The target is a bacterial HTH lysR-type domain-containing protein.

Target sequence: MNLAQINYFLALCEAGTFTGAAAICGISQQSLSAAIRRLEHELGRPLFNRGRPVRLSPLGEAVKPHFDAILREIDKVHQLSSEHITHSGNDQGREADPSDGVTCARR

Starting minibinder: PESFEEILREMREELRELRRRFGANADDEIFQILRARIARRYLRRFRREFGDDEDELEALFAFLAALREE

In silico complex, binder last:
Amino acid sequence: MNLAQINYFLALCEAGTFTGAAAICGISQQSLSAAIRRLEHELGRPLFNRGRPVRLSPLGEAVKPHFDAILREIDKVHQLSSEHITHSGNDQGREADPSDGVTCARR
Amino acid sequence: PESFEEILREMREELRELRRRFGANADDEIFQILRARIARRYLRRFRREFGDDEDELEALFAFLAALREE
Repeated sequence: MNLAQINYFLALCEAGTFTGAAAICGISQQSLSAAIRRLEHELGRPLFNRGRPVRLSPLGEAVKPHFDAILREIDKVHQLSSEHITHSGNDQGREADPSDGVTCARR
Repeated sequence: PESFEEILREMREELRELRRRFGANADDEIFQILRARIARRYLRRFRREFGDDEDELEALFAFLAALREE
């Protein structure tokens, strides 16, 4: 199992067609279909039901939120890299006195 | 509301910026993942603005396929 297969799975979920998913991923439909089939074989069960329209199987439904989370973390890492390049000033507030925070000690 | 062509132009600009950041040192797999996430975000936005119009969805997918360049 690799990130490319997860990417292709999620694109197919969202596009609803193999052609649309391939366009989203920037690859051929043939490559996308083969990668999905390989992922299903590795998991031992289908991720999509056969027939039209393309629909998630029970296993597909169960794994989708986890695959979503994996790619969201990749996106976050990329976003953090972009934000560190900008000149966001040192305008962040310093931690105020304890009396200004919600944590304040009771005395 | 934004026009169809405005959404395509914005998407193209975001994808161009992503490619620029990945330039000659890009990991093709990570680039493809981030490219797909951008395209999916625009697909969701497109559906919000125009619904599931079959002709416009096909045009969006054709535009994405053409950006792959061959």

Every structure and every shift in binding described here comes from computer prediction, with nothing measured at the bench.

Our first mutant changes the binder's arginine 44 to tyrosine. With this change, predicted affinity for the target decreases. Arg44, on the binder's second helix, lies against the target's Glu14 and forms a salt bridge with it. The tyrosine finds no lasting partner, and the binder's Phe61 also loses touch with target Ala23. A neutral ring is probably a poor substitute for a positive charge beside a glutamate, and the starting design remains our baseline.

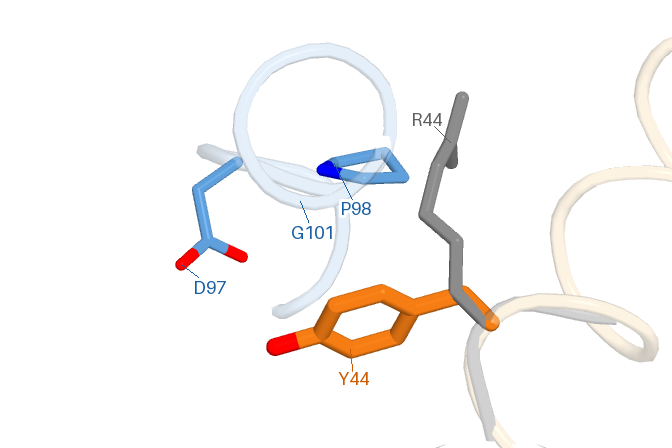
Arginine 44 to tyrosine, with the old binder laid onto the new pose near target Asp97, Pro98 and Gly101; in the close-ups, old side chains are gray, new ones orange and target residues blue. Here and below, any dashes link polar atoms that lie close in one sampled model; the discussion ignores those that don't recur across predictions.

Next, on the same helix, we have arginine 35 to valine. Put simply, the binder is predicted to stick about as tightly as before. Valine cannot make the arginine's hydrogen bonds to the backbone of target Ala23 and Ile24. But the binder's Arg68 shifts from leaning on target Ile27 to bonding with the Ile24 backbone, and its Ile30 reaches target Ile74, which may compensate. The baseline stays.

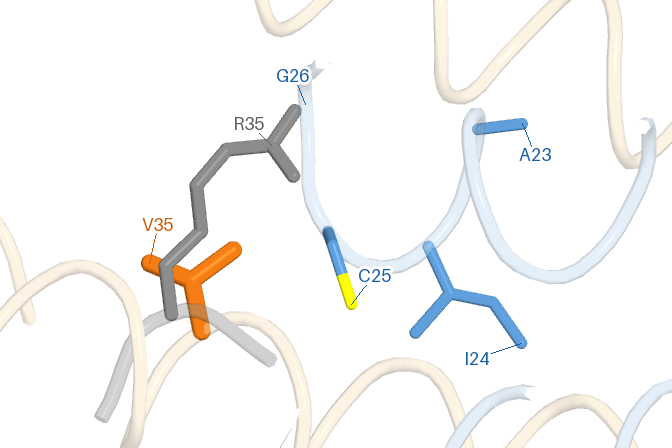
Arginine 35 to valine, with target Ala23, Ile24, Cys25 and Gly26.

Now take glutamine 32 to leucine, isoleucine 33 to tyrosine and leucine 64 to proline together. Set against the baseline, this mutant is a far weaker binder in the prediction, and it has no reliable pose to inspect. In the baseline, binder Gln32 only grazes the target, Ile33 nestles against target Leu3, Asn7 and Leu71, and Leu64 rests on target Ala23 and Ile24. Proline could disrupt the binder's third helix and tyrosine could crowd its site, but we cannot separate the effects.

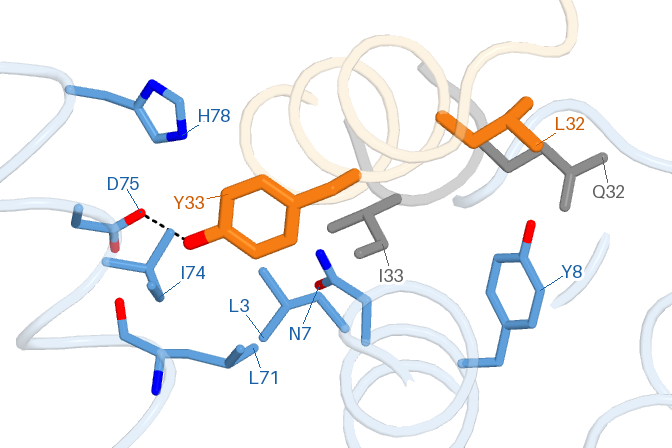
Isoleucine 33 to tyrosine and glutamine 32 to leucine, with target residues including Leu3, Asn7, Tyr8 and Leu71.

The next mutant combines alanine 36 to phenylalanine, arginine 40 to histidine and alanine 65 to valine. The set appears highly detrimental to predicted binding, and again the binder cannot be placed with confidence. Its Ala36 sat close against target Ile24 and Cys25, where a ring may not fit. Its Arg40 lay along target Leu10, Glu14 and Ile24, with salt bridges to Glu14 and Asp68 that a short, mostly neutral histidine would struggle to keep. Binder Ala65 only brushed target Ala23.

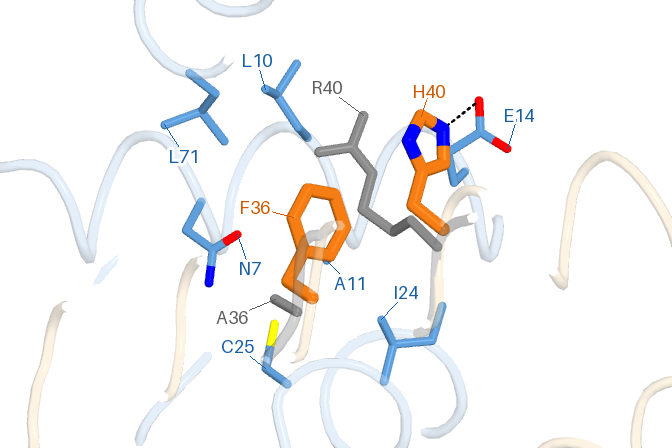
Arginine 40 to histidine and alanine 36 to phenylalanine, with target residues including Leu10, Glu14, Ile24 and Cys25.

If we change arginine 21 to alanine, arginine 40 to glutamate and arginine 68 to isoleucine, the binder is expected to bind worse. Position 21 gives up its hydrogen bond to target Ser82, and position 68 lets go of target Ile27 while still touching Gly26. Binder Glu40 gains a hydrogen bond to the target's Ala11 backbone, but the old salt bridges are gone. The binder's Arg47 now pairs with target Glu14, yet removing so much positive charge and adding an acid beside that glutamate plausibly costs more.

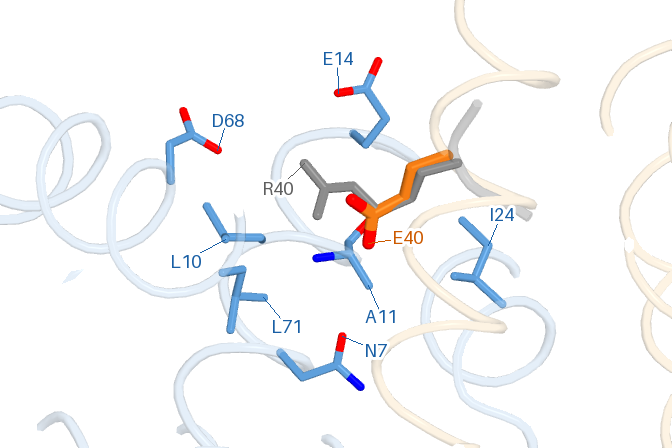
Arginine 40 to glutamate, with target residues including Ala11, Glu14, Ile24 and Asp68.

For the single mutant arginine 21 to leucine, predicted affinity falls sharply relative to the baseline. This residue is on the binder's first helix. The hydrogen bond to target Ser82 disappears, and the leucine just skims Ser82 and His78. The contacts don't explain so large a drop, since the previous mutant lost the same bond and suffered less.

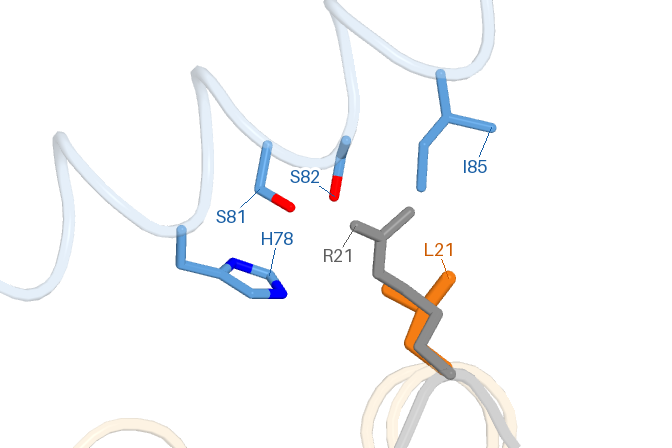
Arginine 21 to leucine, with target His78, Ser81, Ser82 and Ile85.

Back on the second helix, with arginine 37 to aspartate, affinity will probably decrease. The arginine lies against target Leu71 and Asp75 and forms a salt bridge with the latter, whereas the aspartate holds on to nothing. The binder's hydrogen bonds from Arg21 to target Ser82 and from Arg35 to target Ile24 go too. Repulsion between the new acid and target Asp75 is a reasonable suspect.

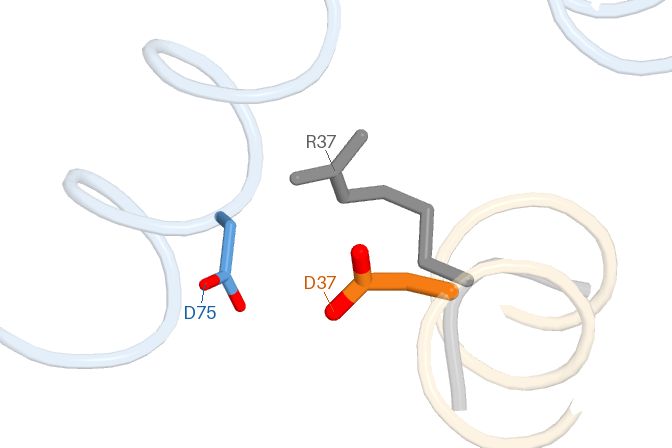
Arginine 37 to aspartate, with the old binder laid onto the new pose and target Asp75 drawn.

Then come arginine 44 to aspartate, leucine 64 to isoleucine and arginine 68 to glutamate. In short, the binder is predicted to stick less tightly. Its Ile64 keeps the leucine's contacts with target Ala23 and Ile24, so that change looks mild. Its Asp44, though, puts a negative charge beside target Glu14 where there was a salt bridge, and its Glu68 loses target Ile27 and hardly reaches Gly26. Either acid could account for the decline, and the baseline is still the starting design.

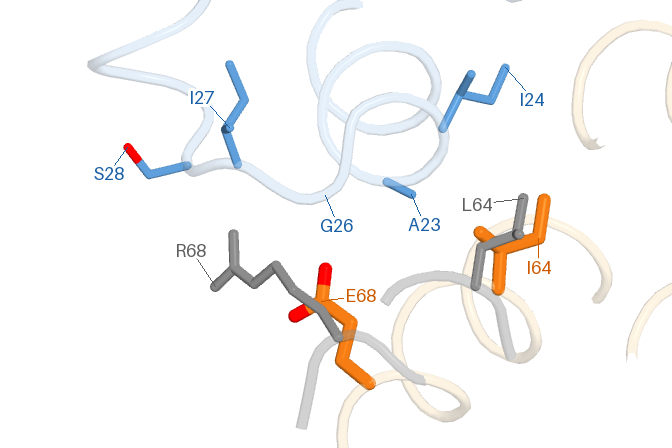
Arginine 68 to glutamate and leucine 64 to isoleucine, with target Ala23, Ile24, Gly26, Ile27 and Ser28.

Consider arginine 68 to tyrosine, near the end of the third helix. Compared with the baseline, this mutant is a stronger predicted binder. The arginine touched target Gly26 and Ile27 and bonded to the Ile27 backbone. The tyrosine instead lies over target Ile24 and Gly26 and hydrogen-bonds to the Ile24 backbone. A broad ring with a polar tip seems to suit this patch, even though binder Arg35 and Ala36 lose contact with target Ile24, and binder Leu64 with target Ala23. This mutant becomes the baseline.

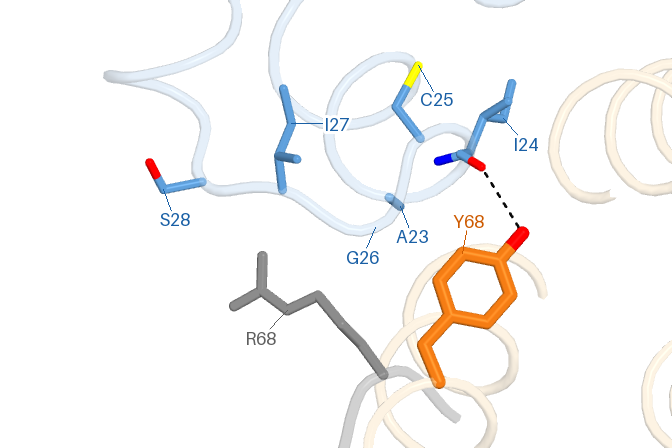
Arginine 68 to tyrosine, with the target stretch from Ala23 to Ser28.

On top of that come glutamine 32 to lysine, leucine 34 to lysine and phenylalanine 61 to tyrosine. Together they appear beneficial to predicted binding. Binder position 32 still only grazes target Asn7. Lys34 trades the leucine's contacts with target Asp75 and His78 for a salt bridge to Asp75, while the binder's Arg37 keeps its own bridge but stops resting on target Leu71 and Asp75. Binder Tyr61 stays on target Gly20 and Ala23 and leaves Ile24. Lysine is a natural match for an aspartate, but no one change can claim the gain. All three join Tyr68 in the baseline.

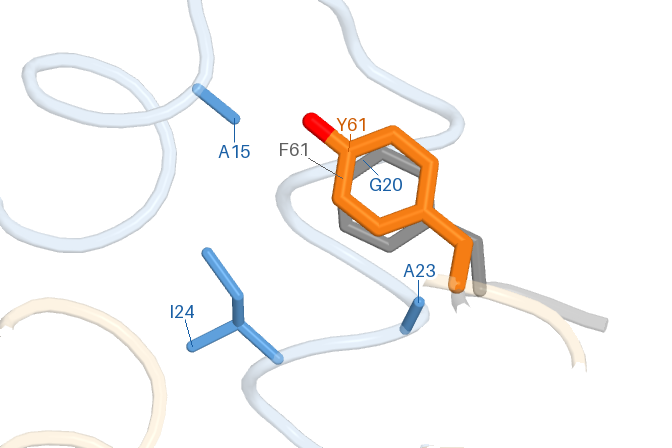
Phenylalanine 61 to tyrosine, with target Ala15, Gly20, Ala23 and Ile24.

If we now change phenylalanine 22 to alanine, arginine 37 to alanine and glutamate 54 to proline, the binder should bind about equally well in the model. Binder positions 22 and 54 have no persistent contact before or after. More surprisingly, the salt bridges from both Arg37 and Lys34 to target Asp75 vanish. Those bridges may therefore be dispensable, and the earlier aspartate at 37 may have hurt mainly through its negative charge. We keep the baseline.

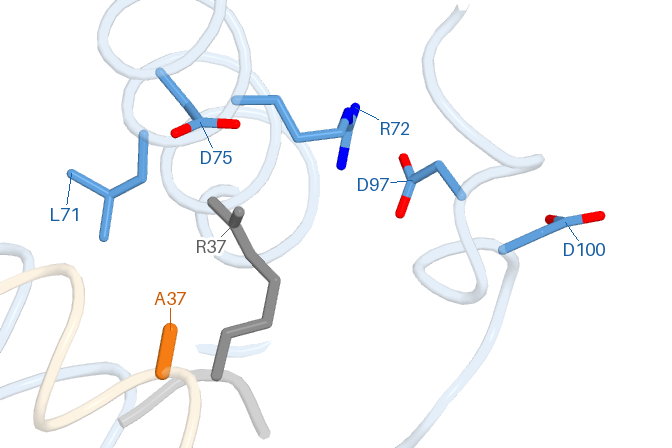
Arginine 37 to alanine, with target residues including Leu71, Arg72 and Asp75.

For the mutant with glutamate 29 to tryptophan, leucine 43 to aspartate and tyrosine 68 to valine, computed affinity falls steeply. Binder Trp29 reaches target Leu3, where the glutamate only brushed Ala4. But binder Leu43, which covered target Glu14 and Ala15, becomes an acid right beside Glu14. And binder Val68 touches only target Gly26, losing both the hydrogen bond and the close fit to Ile24. These last two changes probably outweigh anything the tryptophan adds.

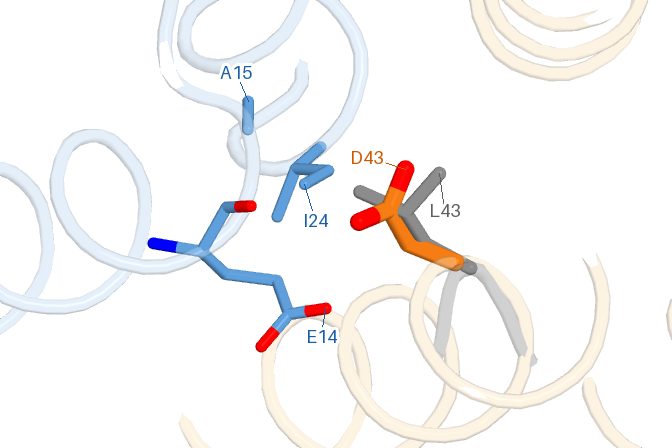
Leucine 43 to aspartate, with target Glu14, Ala15 and Ile24.

With isoleucine 33 to tyrosine, leucine 43 to tyrosine and arginine 44 to isoleucine, affinity is expected to decrease greatly. Yet the new contacts look generous. Binder Tyr33 leaves target Leu3 but adds Ile74, His78 and a hydrogen bond to Asp75. Binder Tyr43 adds target Ile24 and a bond to the Glu14 backbone, and Arg40 regains salt bridges to target Glu14 and Asp68. Against that, binder position 44 loses its bridge to Glu14, Arg47 its bond to the Glu14 backbone, and Lys34 its bridge to Asp75. The bulky rings may be shifting the helix, so more contacts need not mean a better fit.

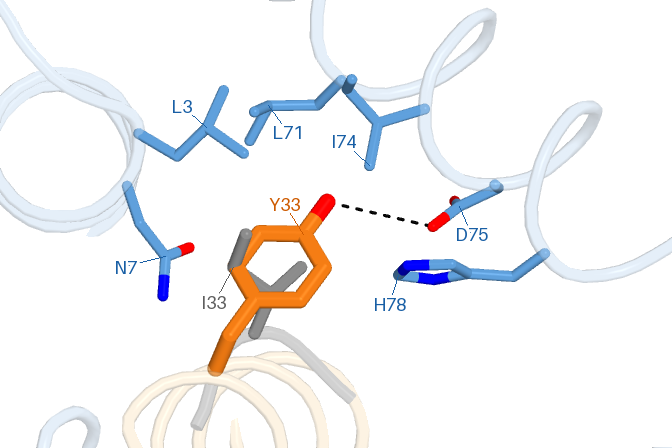
Isoleucine 33 to tyrosine, with target Leu3, Asn7, Leu71, Ile74, Asp75 and His78.

Next are alanine 36 to serine, alanine 39 to leucine and arginine 41 to histidine. Put plainly, the binder is predicted to stick much less tightly. Its Ser36 gains a hydrogen bond to target Asn7, its Leu39 touches target Ile24 as the alanine did, and position 41 stays out of contact. However, binder Tyr68 no longer lies against Ile24. The larger leucine may crowd that spot, though the contacts only partly explain such a loss.

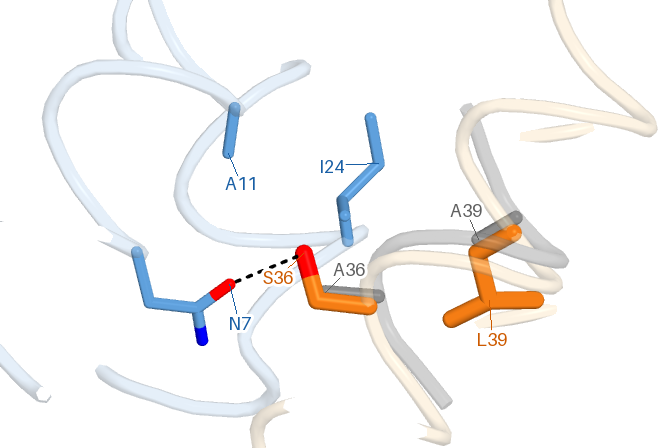
Alanine 36 to serine and alanine 39 to leucine, with target Asn7, Ala11 and Ile24.

The mutant alanine 26 to threonine, set against the baseline, is a roughly equivalent binder by prediction. This residue sits in the loop between the binder's first two helices, and neither side chain engages the target. Binder Arg37 picks up a hydrogen bond to the target's Leu71 backbone without evident benefit, and the change is not carried forward.

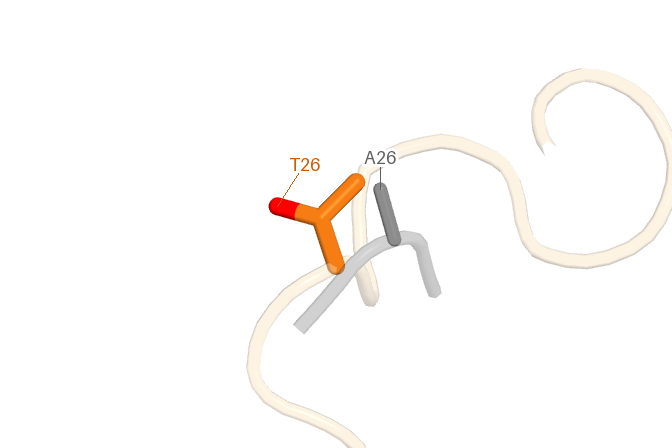
Alanine 26 to threonine, with no target residue near enough to draw.

Changing arginine 21 to histidine appears inconsequential for predicted binding. In the present baseline, binder Arg21 has already lost its hold on target Ser82, and the histidine makes no lasting contact either. Leucine was tested here in the starting design, so the importance of this position may depend on the rest of the binder. The baseline keeps its arginine.

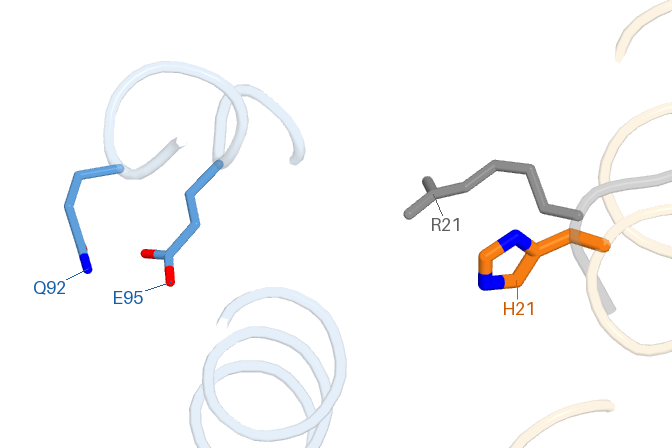
Arginine 21 to histidine, with target Gln92 and Glu95.

If we make glutamate 29 to aspartate, isoleucine 30 to arginine and tyrosine 61 to leucine, the binder is expected to bind far worse. Binder position 29 loses only a faint contact with target Ala4. Its Arg30 stays against target His78 and adds a hydrogen bond there, and its Leu61 still touches target Gly20 and Ala23. A flat ring might cover those small residues better than leucine does, but the contacts offer no clear explanation.

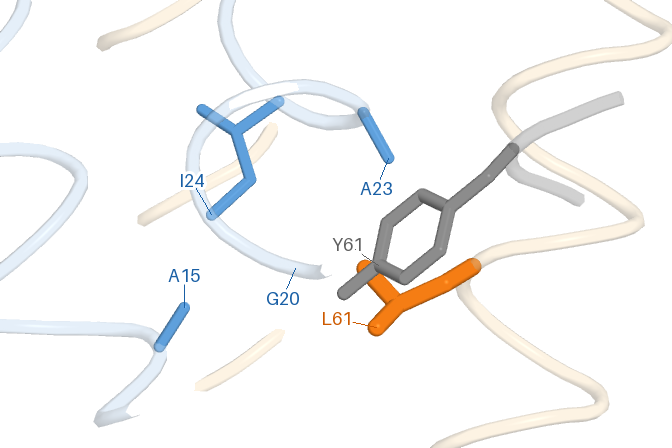
Tyrosine 61 to leucine, with target Ala15, Gly20, Ala23 and Ile24.

For lysine 32 to arginine, predicted affinity stays about level with the baseline. Both side chains are long and positive, and both merely brush target Asn7, so there is presumably little for the exchange to alter. The binder keeps Lys32.

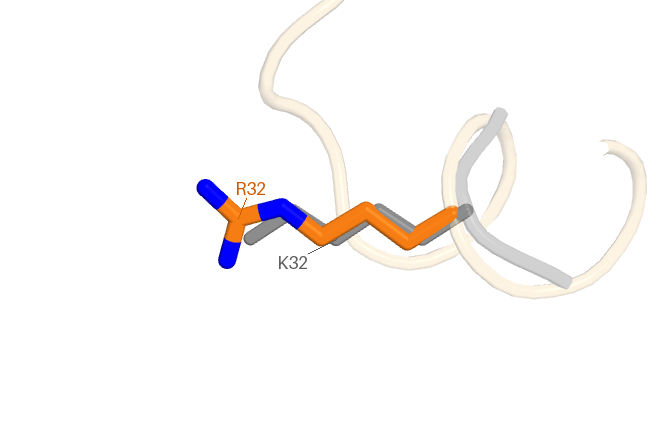
Lysine 32 to arginine, with no target residue near enough to draw.

With alanine 36 to proline, alanine 39 to aspartate and leucine 43 to arginine, predicted affinity decreases drastically. No dependable pose emerges, so we can only reason from the baseline. There, binder Ala36 lightly touches target Asn7 and Ile24, Ala39 sits against Ile24, and Leu43 covers Glu14 and Ala15. Proline could kink the binder's main contact helix, and the other changes bring charges into closely fitted, largely nonpolar positions.

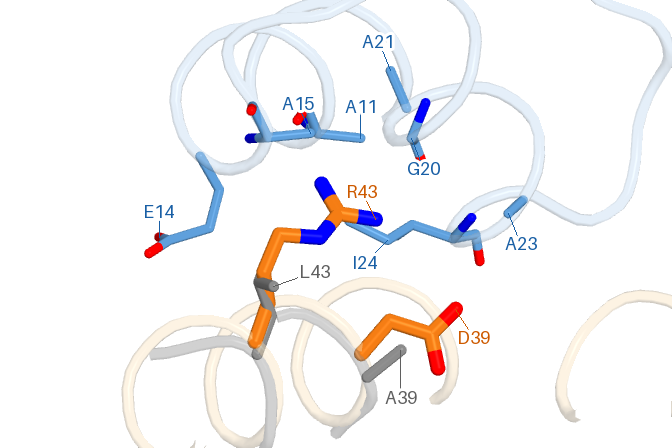
Leucine 43 to arginine and alanine 39 to aspartate, with the mutant laid onto the earlier pose beside target residues including Glu14, Ala15 and Ile24.

The best design overall is therefore the baseline carrying Lys32, Lys34, Tyr61 and Tyr68. It is predicted to bind far better than the starting design, and its interface is modelled with confidence.

Final sequence: PESFEEILREMREELRELRRRFGANADDEIFKIKRARIARRYLRRFRREFGDDEDELEALYAFLAALYEE

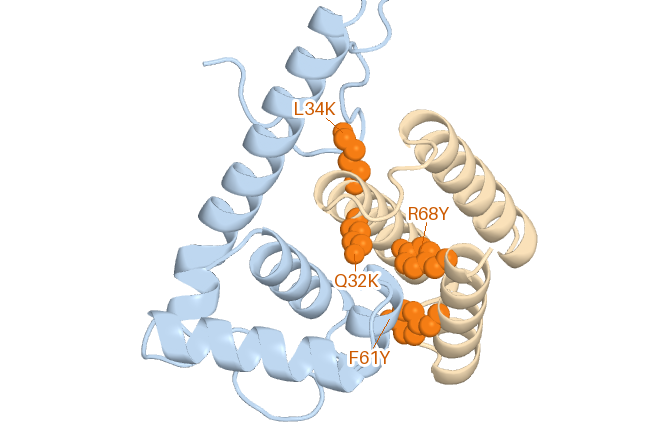
The final complex, with the target pale blue, the binder pale orange and the side chains that differ from the start as orange spheres.

So what does this target want? The predictions favor a binder whose second and third helices close around the target's Ile24 and its neighbors Gly20, Ala23 and Gly26. The clearest evidence is for tyrosine at binder position 68, which offers both a ring and a hydrogen bond to the target backbone. The favored design also has an aromatic ring at 61, leucine at 64, small alanines at 36 and 39, and aliphatic side chains at 30, 33 and 43, which meet the target's His78, its Leu3, Asn7 and Leu71, and its Glu14 and Ala15, respectively. Those preferences are less certain, because the positions were only changed in groups.

Around target Glu14, the predictions favor the binder's arginines: Arg44 for the salt bridge, Arg40 lying alongside, and Arg47 bonding to the backbone. Binder Lys34 and Arg37 complement target Asp75, although their bridges seem expendable, and positions 26, 32 and 35 tolerate the single changes tried. What the predictions disfavor is an acid facing the target's Glu14 or Asp75, a proline in the contacting stretch of either helix, and extra bulk where a compact side chain already fits.